# A minibinder for a bacterial YhcG domain

Our target is a bacterial YhcG N-terminal domain-containing protein. Its site is mostly helical, with a patch of aromatic and aliphatic side chains beside a loop and a stretch of positive charge.

Here is the target: MIKNEISAAGNLIQIIIQSRQNALKKVNEELIQMYWKVGEYLSTESTKVSFGDAYIDTVAEEVQNAFPGIKGFNRRGLYRMKKFYETYADDVFYVH

And here is our starting minibinder, 91 residues long: ESQFSLLLKIMRKYFSIAKKLKFVYFLIKILKDDDDEEDDEKFEKFLEKHKNNDKALKEYITKQYQKIKDGKDEEDDIDQLELDYYYDIIQ

Backbone model:
Amino acid sequence: MIKNEISAAGNLIQIIIQSRQNALKKVNEELIQMYWKVGEYLSTESTKVSFGDAYIDTVAEEVQNAFPGIKGFNRRGLYRMKKFYETYADDVFYVH
Amino acid sequence: ESQFSLLLKIMRKYFSIAKKLKFVYFLIKILKDDDDEEDDEKFEKFLEKHKNNDKALKEYITKQYQKIKDGKDEEDDIDQLELDYYYDIIQ
């Protein structure tokens, strides 16, 4: 009886853990797609005279204002998104 | 099929260990809201030094995997995502 009750509570906890992990995994996958699109945009913008640290800081500030508390959109994050796109873009276009 | 799903397929089939590690590194740093430029510079130098040394790269990944696993909070989904990627690379 005690062993079965622990197993039943353990099973319920595992269902909750698994469901939360799956939901968070799906959210993380959508964030990665957003990072790719942002990286593509920044890569295109990098050919303009205005591009640079001041531009990136302005973008980071505007994104934070629009989405307070958003994670990943600091200066390094934006440059990493650009690098992420640029590193792998040819691999994706080639398969397309 | 989403671009992320396509990128994962390409990564698993065609990327060298170095290229896979670079993918995971930048993704995890973004997800964790990290802002340390010096870490990126050190990582890029490490990759360049070992880009053709799969043994050294696997040893690095195994060490990072164990470090995360030893310190992992069970509720940290980003740590679990990082562990999953590393496991896929080193098996």

Every structure and outcome here is a computed prediction, untested by experiment. Each step mutates the current lead, the best design so far, and mutations always belong to the binder.

## The first helix and the acidic loop

We begin with Ser2Val/Glu37Asp, whose predicted binding is weaker than the starting design's. Binder Ser2 only grazes target Gln33, whereas valine makes a backbone hydrogen bond to it and rests against target Trp36 and Val92. Binder Asp37 adds a salt bridge to target Arg76. But binder Gln3 loses its hydrogen bond to target Trp36, and such losses may outweigh the gains.

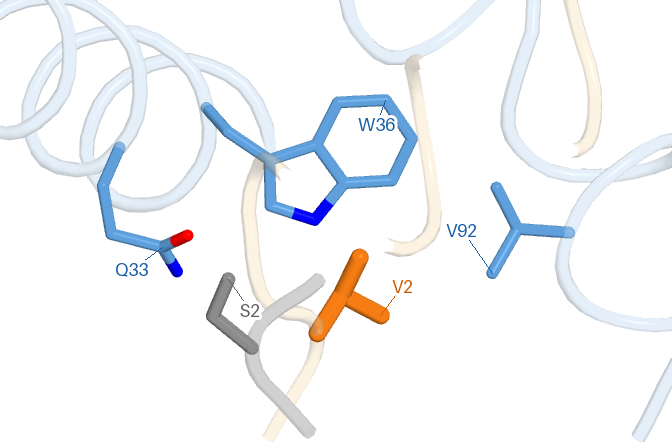
Ser2Val near target Gln33, Trp36 and Val92, with the old binder overlaid on the new pose, the old side chain gray, the new orange and target residues blue. Each close-up shows one of several predicted models, with close polar atoms joined by dashes; only those that persist from model to model count as bonds in the text.

Introducing Phe4Tyr/Leu27Val greatly increases predicted affinity, and this becomes the current lead. The binder's ring stays on target Ile32 while trading Glu29 for Gln33, and the smaller valine also keeps its contact with Ile32. These modest changes don't explain so large a gain, and we can't credit either mutation alone.

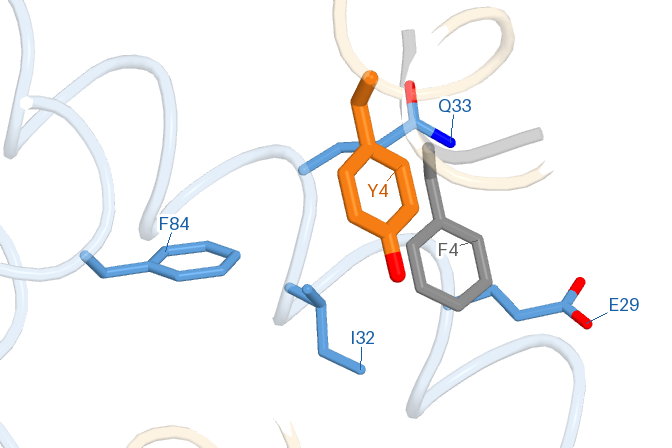
Phe4Tyr with target Glu29, Ile32, Gln33 and Phe84.

Honestly, Tyr4Phe/Asp33Ser looks like a setback in the prediction. Binder Asp33 touches target Lys71 and hydrogen-bonds to Asn74 through its side chain. Serine loses both interactions, perhaps because it is too short, although undoing the tyrosine may also matter.

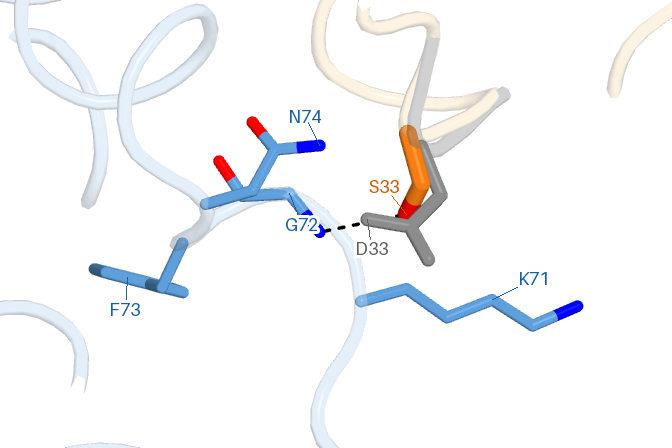
Asp33Ser with target Lys71, Gly72, Phe73 and Asn74.

## The hydrophobic patch

Let's talk about Phe23Tyr/Lys42Glu. It helps predicted binding, so we carry both forward. Binder Tyr23 keeps phenylalanine's contacts with target Phe84 and Tyr88, and position 42 has no lasting contact either way. Elsewhere, binder Tyr4 picks up target Trp36. Extra negative charge might suit the target's basic stretch, but the contacts don't settle the cause.

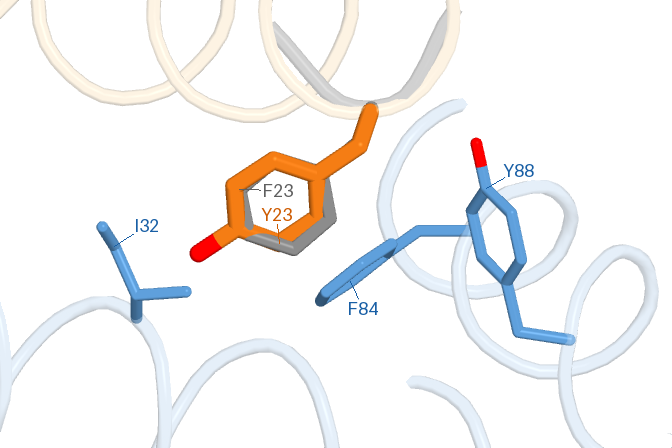
Phe23Tyr with target Ile32, Phe84 and Tyr88.

Next comes Val27Leu/Ile89Leu, whose modelled binding is weaker than the current lead's. Binder position 27 keeps target Ile32 but trades Phe84 for Tyr35, while position 89 makes no steady contact. The binder's Leu31 also loses the target's Leu31 and Ile32, so the larger leucine may be displacing its neighbor.

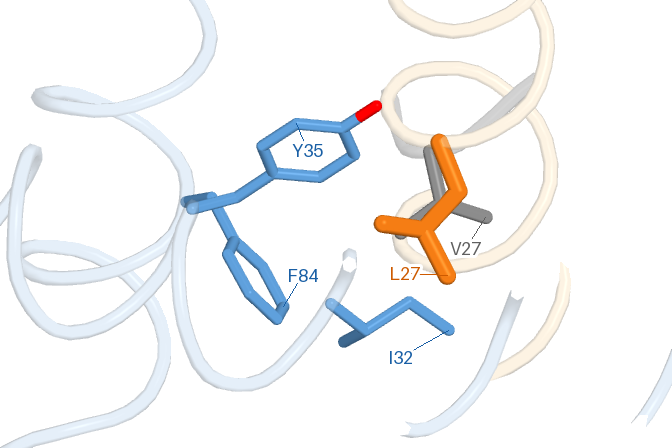
Val27Leu with target Ile32, Tyr35 and Phe84.

Introducing Leu7Tyr/Tyr85Trp sharply decreases predicted affinity. Binder Leu7 nestles among target Trp36, Phe84, Tyr88 and Val92. Tyrosine loses Phe84, and binder Tyr4 comes away from target Trp36 and Phe84. Although the new tryptophan settles against target Ile32, I suspect a ring at position 7 fits poorly.

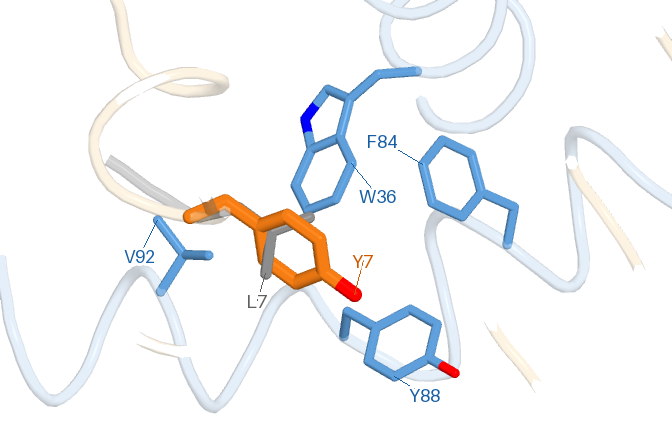
Leu7Tyr with target Trp36, Phe84, Tyr88 and Val92.

## Around target Trp36 and Tyr88

Frankly, Gln3Lys/Glu37Asp looks like a large predicted loss. Binder Gln3 hydrogen-bonds to target Trp36 and lies against Trp36, Val92 and Phe93. Lysine keeps only Val92 and forms a salt bridge to target Glu40, while binder Asp37 bridges to target Arg76 and Arg80. The new charge pairs apparently can't replace the lost aromatic contacts.

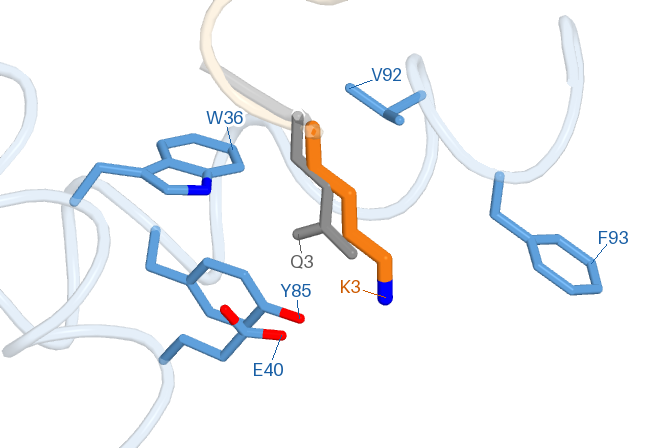
Gln3Lys with target Trp36, Glu40, Val92 and Phe93.

Now consider Gln3Glu/Phe26Leu. It helps computed binding and becomes the current lead. Glutamate can still accept a hydrogen bond from target Trp36, and it keeps that bond despite the like charge of target Glu40 nearby. On the binder's second helix, Leu26 retains target Arg80 and Lys83 and adds Phe84. Either mutation could be responsible.

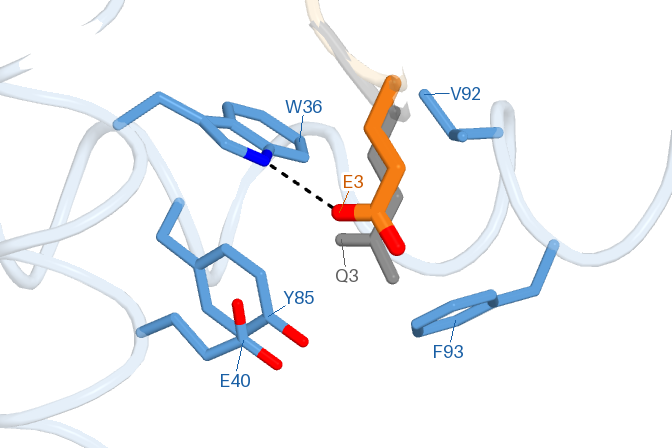
Gln3Glu with target Trp36, Glu40, Val92 and Phe93.

With Phe15Asn/Tyr85Phe, predicted binding is far weaker than the current lead's. Phe15, in a binder loop, covers target Tyr88 and Asp91, while the small, polar asparagine holds neither. Binder position 85 loses only glancing contacts, and binder Glu3 lets go of target Trp36. The missing ring at position 15 is a plausible cause.

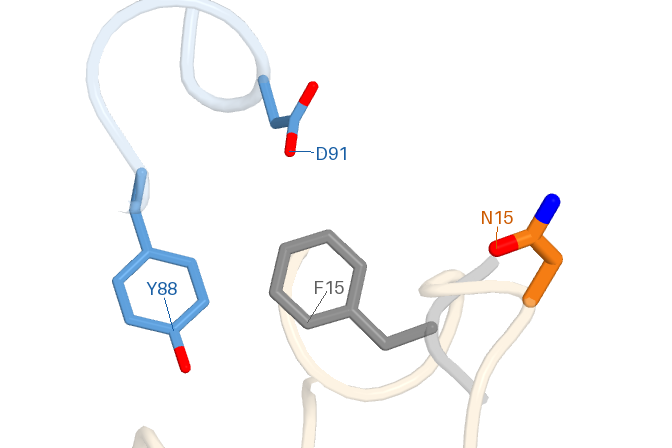
Phe15Asn with target Tyr88 and Asp91.

Introducing Glu3Lys/Glu37Asp lowers predicted affinity. Once again, lysine keeps target Val92 but gives up Trp36, and aspartate gains a salt bridge to target Arg76. Relieving the repulsion from target Glu40 seems to be worth less than holding the tryptophan.

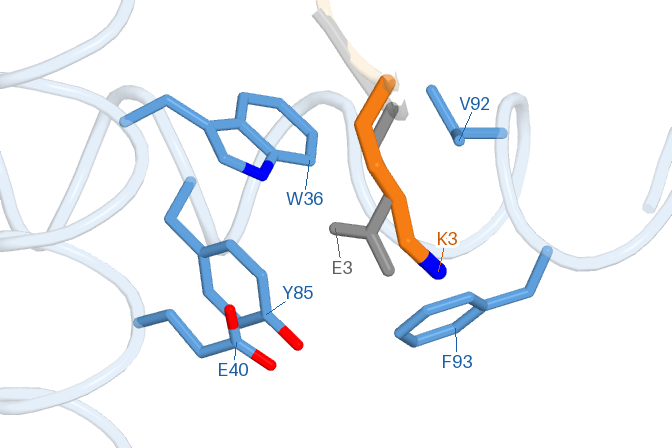
Glu3Lys with target Trp36, Glu40, Val92 and Phe93.

## Around target Arg80

Honestly, Ile30His/Asp33Arg looks like a major setback in the prediction. Binder Ile30 sits against target Tyr35, Gly72, Arg80 and Met81. Histidine loses Gly72, though it adds a backbone hydrogen bond to Tyr35. Arginine forfeits aspartate's hydrogen bonds to target Gly72 and Asn74, and its positive charge probably sits badly beside target Lys71.

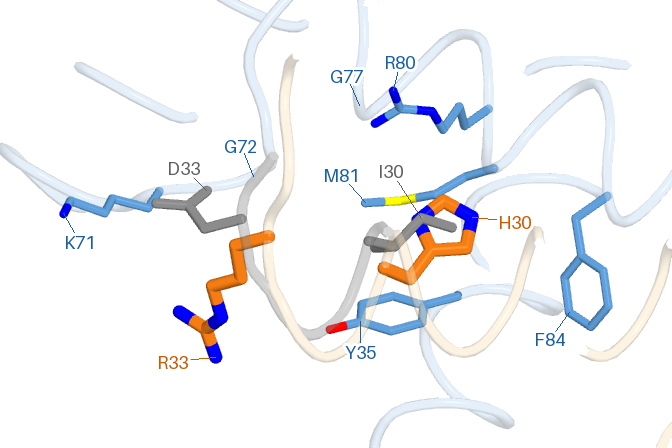
Ile30His/Asp33Arg with target Tyr35, Lys71, Gly72, Arg80 and Met81.

Let's turn to Lys29Trp/Ile78Tyr. It badly hurts predicted binding. Tryptophan leans on target Arg80, as lysine does, and adds a backbone hydrogen bond, while binder position 78 goes from brushing target Asn28 to brushing Leu24. But the binder now docks differently, so these local contacts explain little.

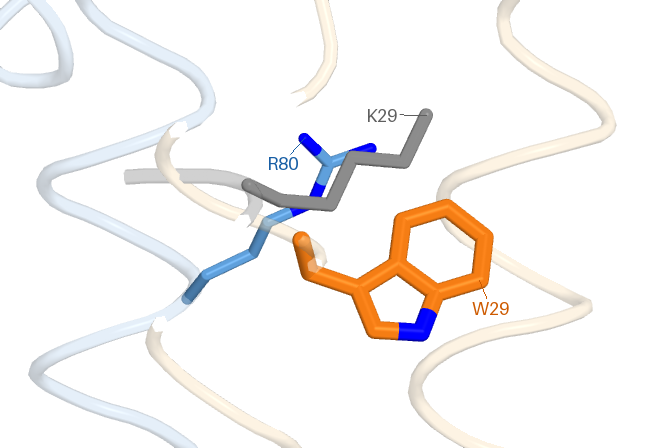
Lys29Trp with target Arg80.

For Leu26Lys/Glu37Asp, modelled binding is far weaker than the current lead's. The binder can't be placed reliably, so we have no new contacts to read. Binder Leu26 normally lies against target Arg80, Lys83 and Phe84, where lysine would plausibly exchange hydrophobic packing for repulsion.

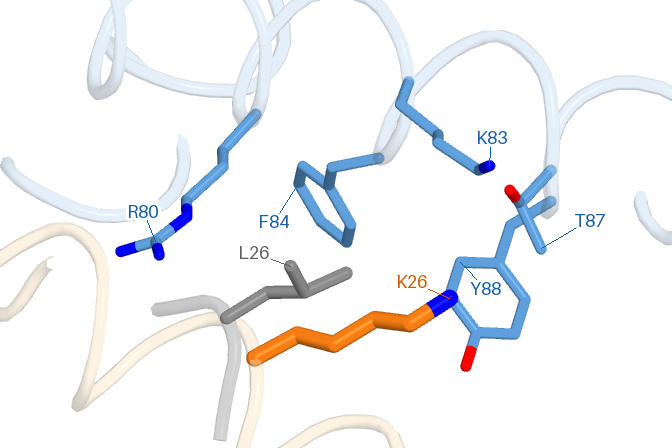
Leu26Lys with target Arg80, Lys83, Phe84, Thr87 and Tyr88.

## The aromatic face and its edges

Introducing Leu7Lys/Lys22Leu greatly reduces predicted affinity, again with no trustworthy arrangement of the complex. In the current lead, binder Leu7 sits among the target's aromatic rings, and binder Lys22 touches target Lys83 and Thr87. Burying a charge at position 7 is probably costly, though either mutation could contribute.

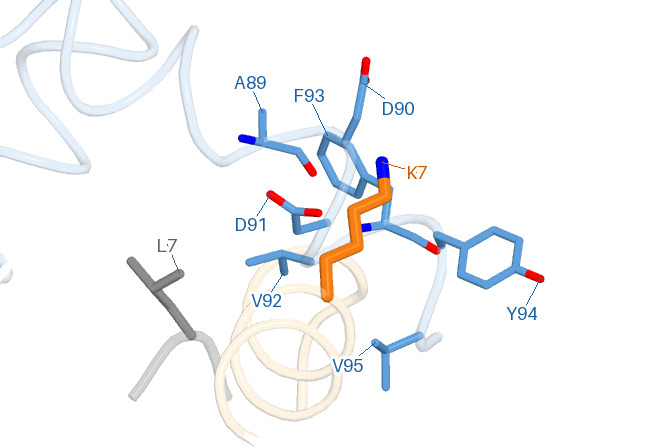
Leu7Lys, overlaid on the earlier design's pose, with target residues Ala89 through Val95.

Frankly, Glu3Leu/Asp33Glu looks much worse in the prediction. Leucine still touches target Trp36 and Val92 and gains Gln33, but its side chain cannot hydrogen-bond. Binder Glu33 keeps the charge, yet loses the side-chain hydrogen bonds to target Gly72 and Asn74. That suggests length matters in this loop.

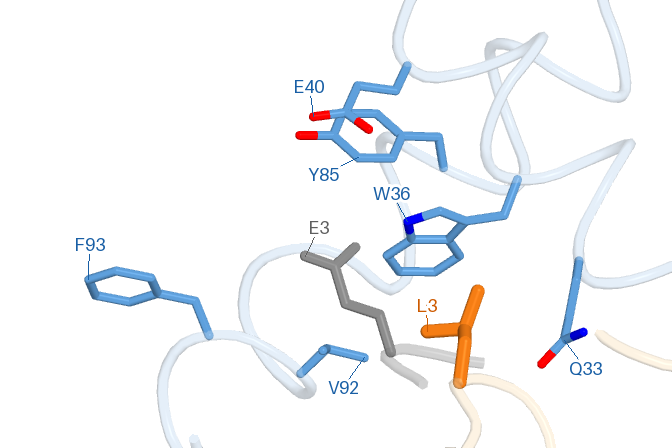
Glu3Leu with target Gln33, Trp36, Glu40 and Val92.

Let's talk about Ser2Asn/Lys22Leu. It severely hurts computed binding. Asparagine loses serine's faint touch on target Gln33, and position 22 moves from target Lys83 and Thr87 to Phe84 and Tyr88. The binder shifts, and its Glu3 leaves target Trp36 and Val92. Perhaps leucine's preference for the aromatic patch pulls the helices out of register.

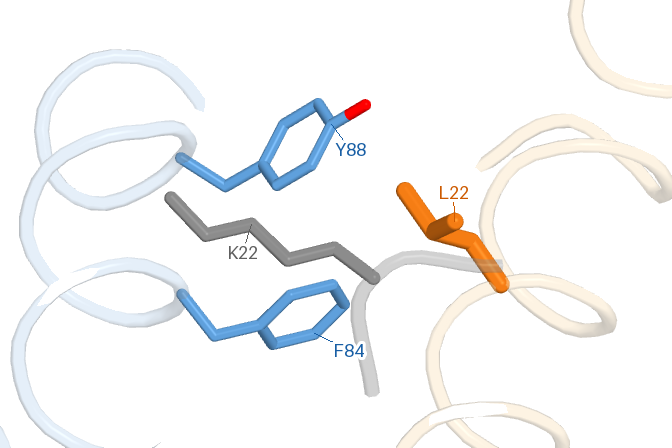
Lys22Leu with target Phe84 and Tyr88, the old binder overlaid on the new pose.

## The whole interface

Our best design carries Gln3Glu/Phe4Tyr/Phe23Tyr/Phe26Leu/Leu27Val/Lys42Glu. It is predicted to bind far better than the starting design, and its interface is modelled with confidence.

Here is its sequence: ESEYSLLLKIMRKYFSIAKKLKYVYLVIKILKDDDDEEDDEEFEKFLEKHKNNDKALKEYITKQYQKIKDGKDEEDDIDQLELDYYYDIIQ

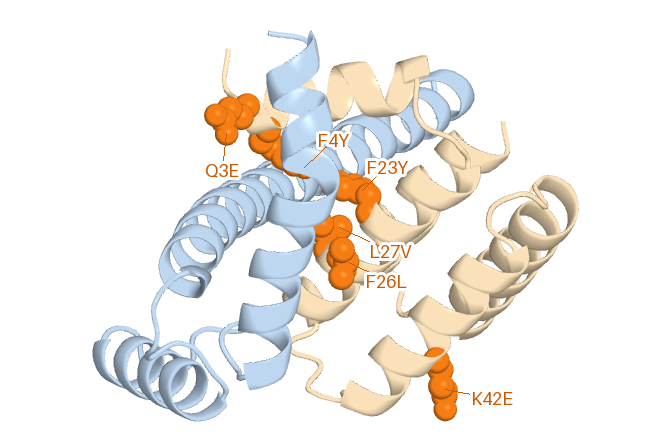
The final complex, with the target pale blue, the binder pale orange and side chains that differ from the start as orange spheres.

So what does this target want? Because the mutations come in pairs, preferences at single positions are inferences. Over target Ile32, Trp36, Phe84 and Tyr88, the predictions favor a closely fitted hydrophobic face: rings at binder positions 4, 15 and 23, leucines at 7 and 26, and a compact valine at 27. Binder Ile30 extends that face to target Tyr35 and Met81.

At the edges, they favor a hydrogen-bond acceptor at binder position 3 for target Trp36, and aspartate at 33 for target Gly72 and Asn74. Binder Asp34, Asp40 and Glu44 pair with the target's basic stretch, and binder Lys19 with target Asp91, although no step tests them.

The predictions argue against positive charge at binder positions 3, 7, 26 and 33, bulky rings at 7 and 29, and leucine at 22. Every variant carrying Glu37Asp also falls behind, even when it gains a salt bridge, so weigh each new contact against the packing and hydrogen bonds lost along with it.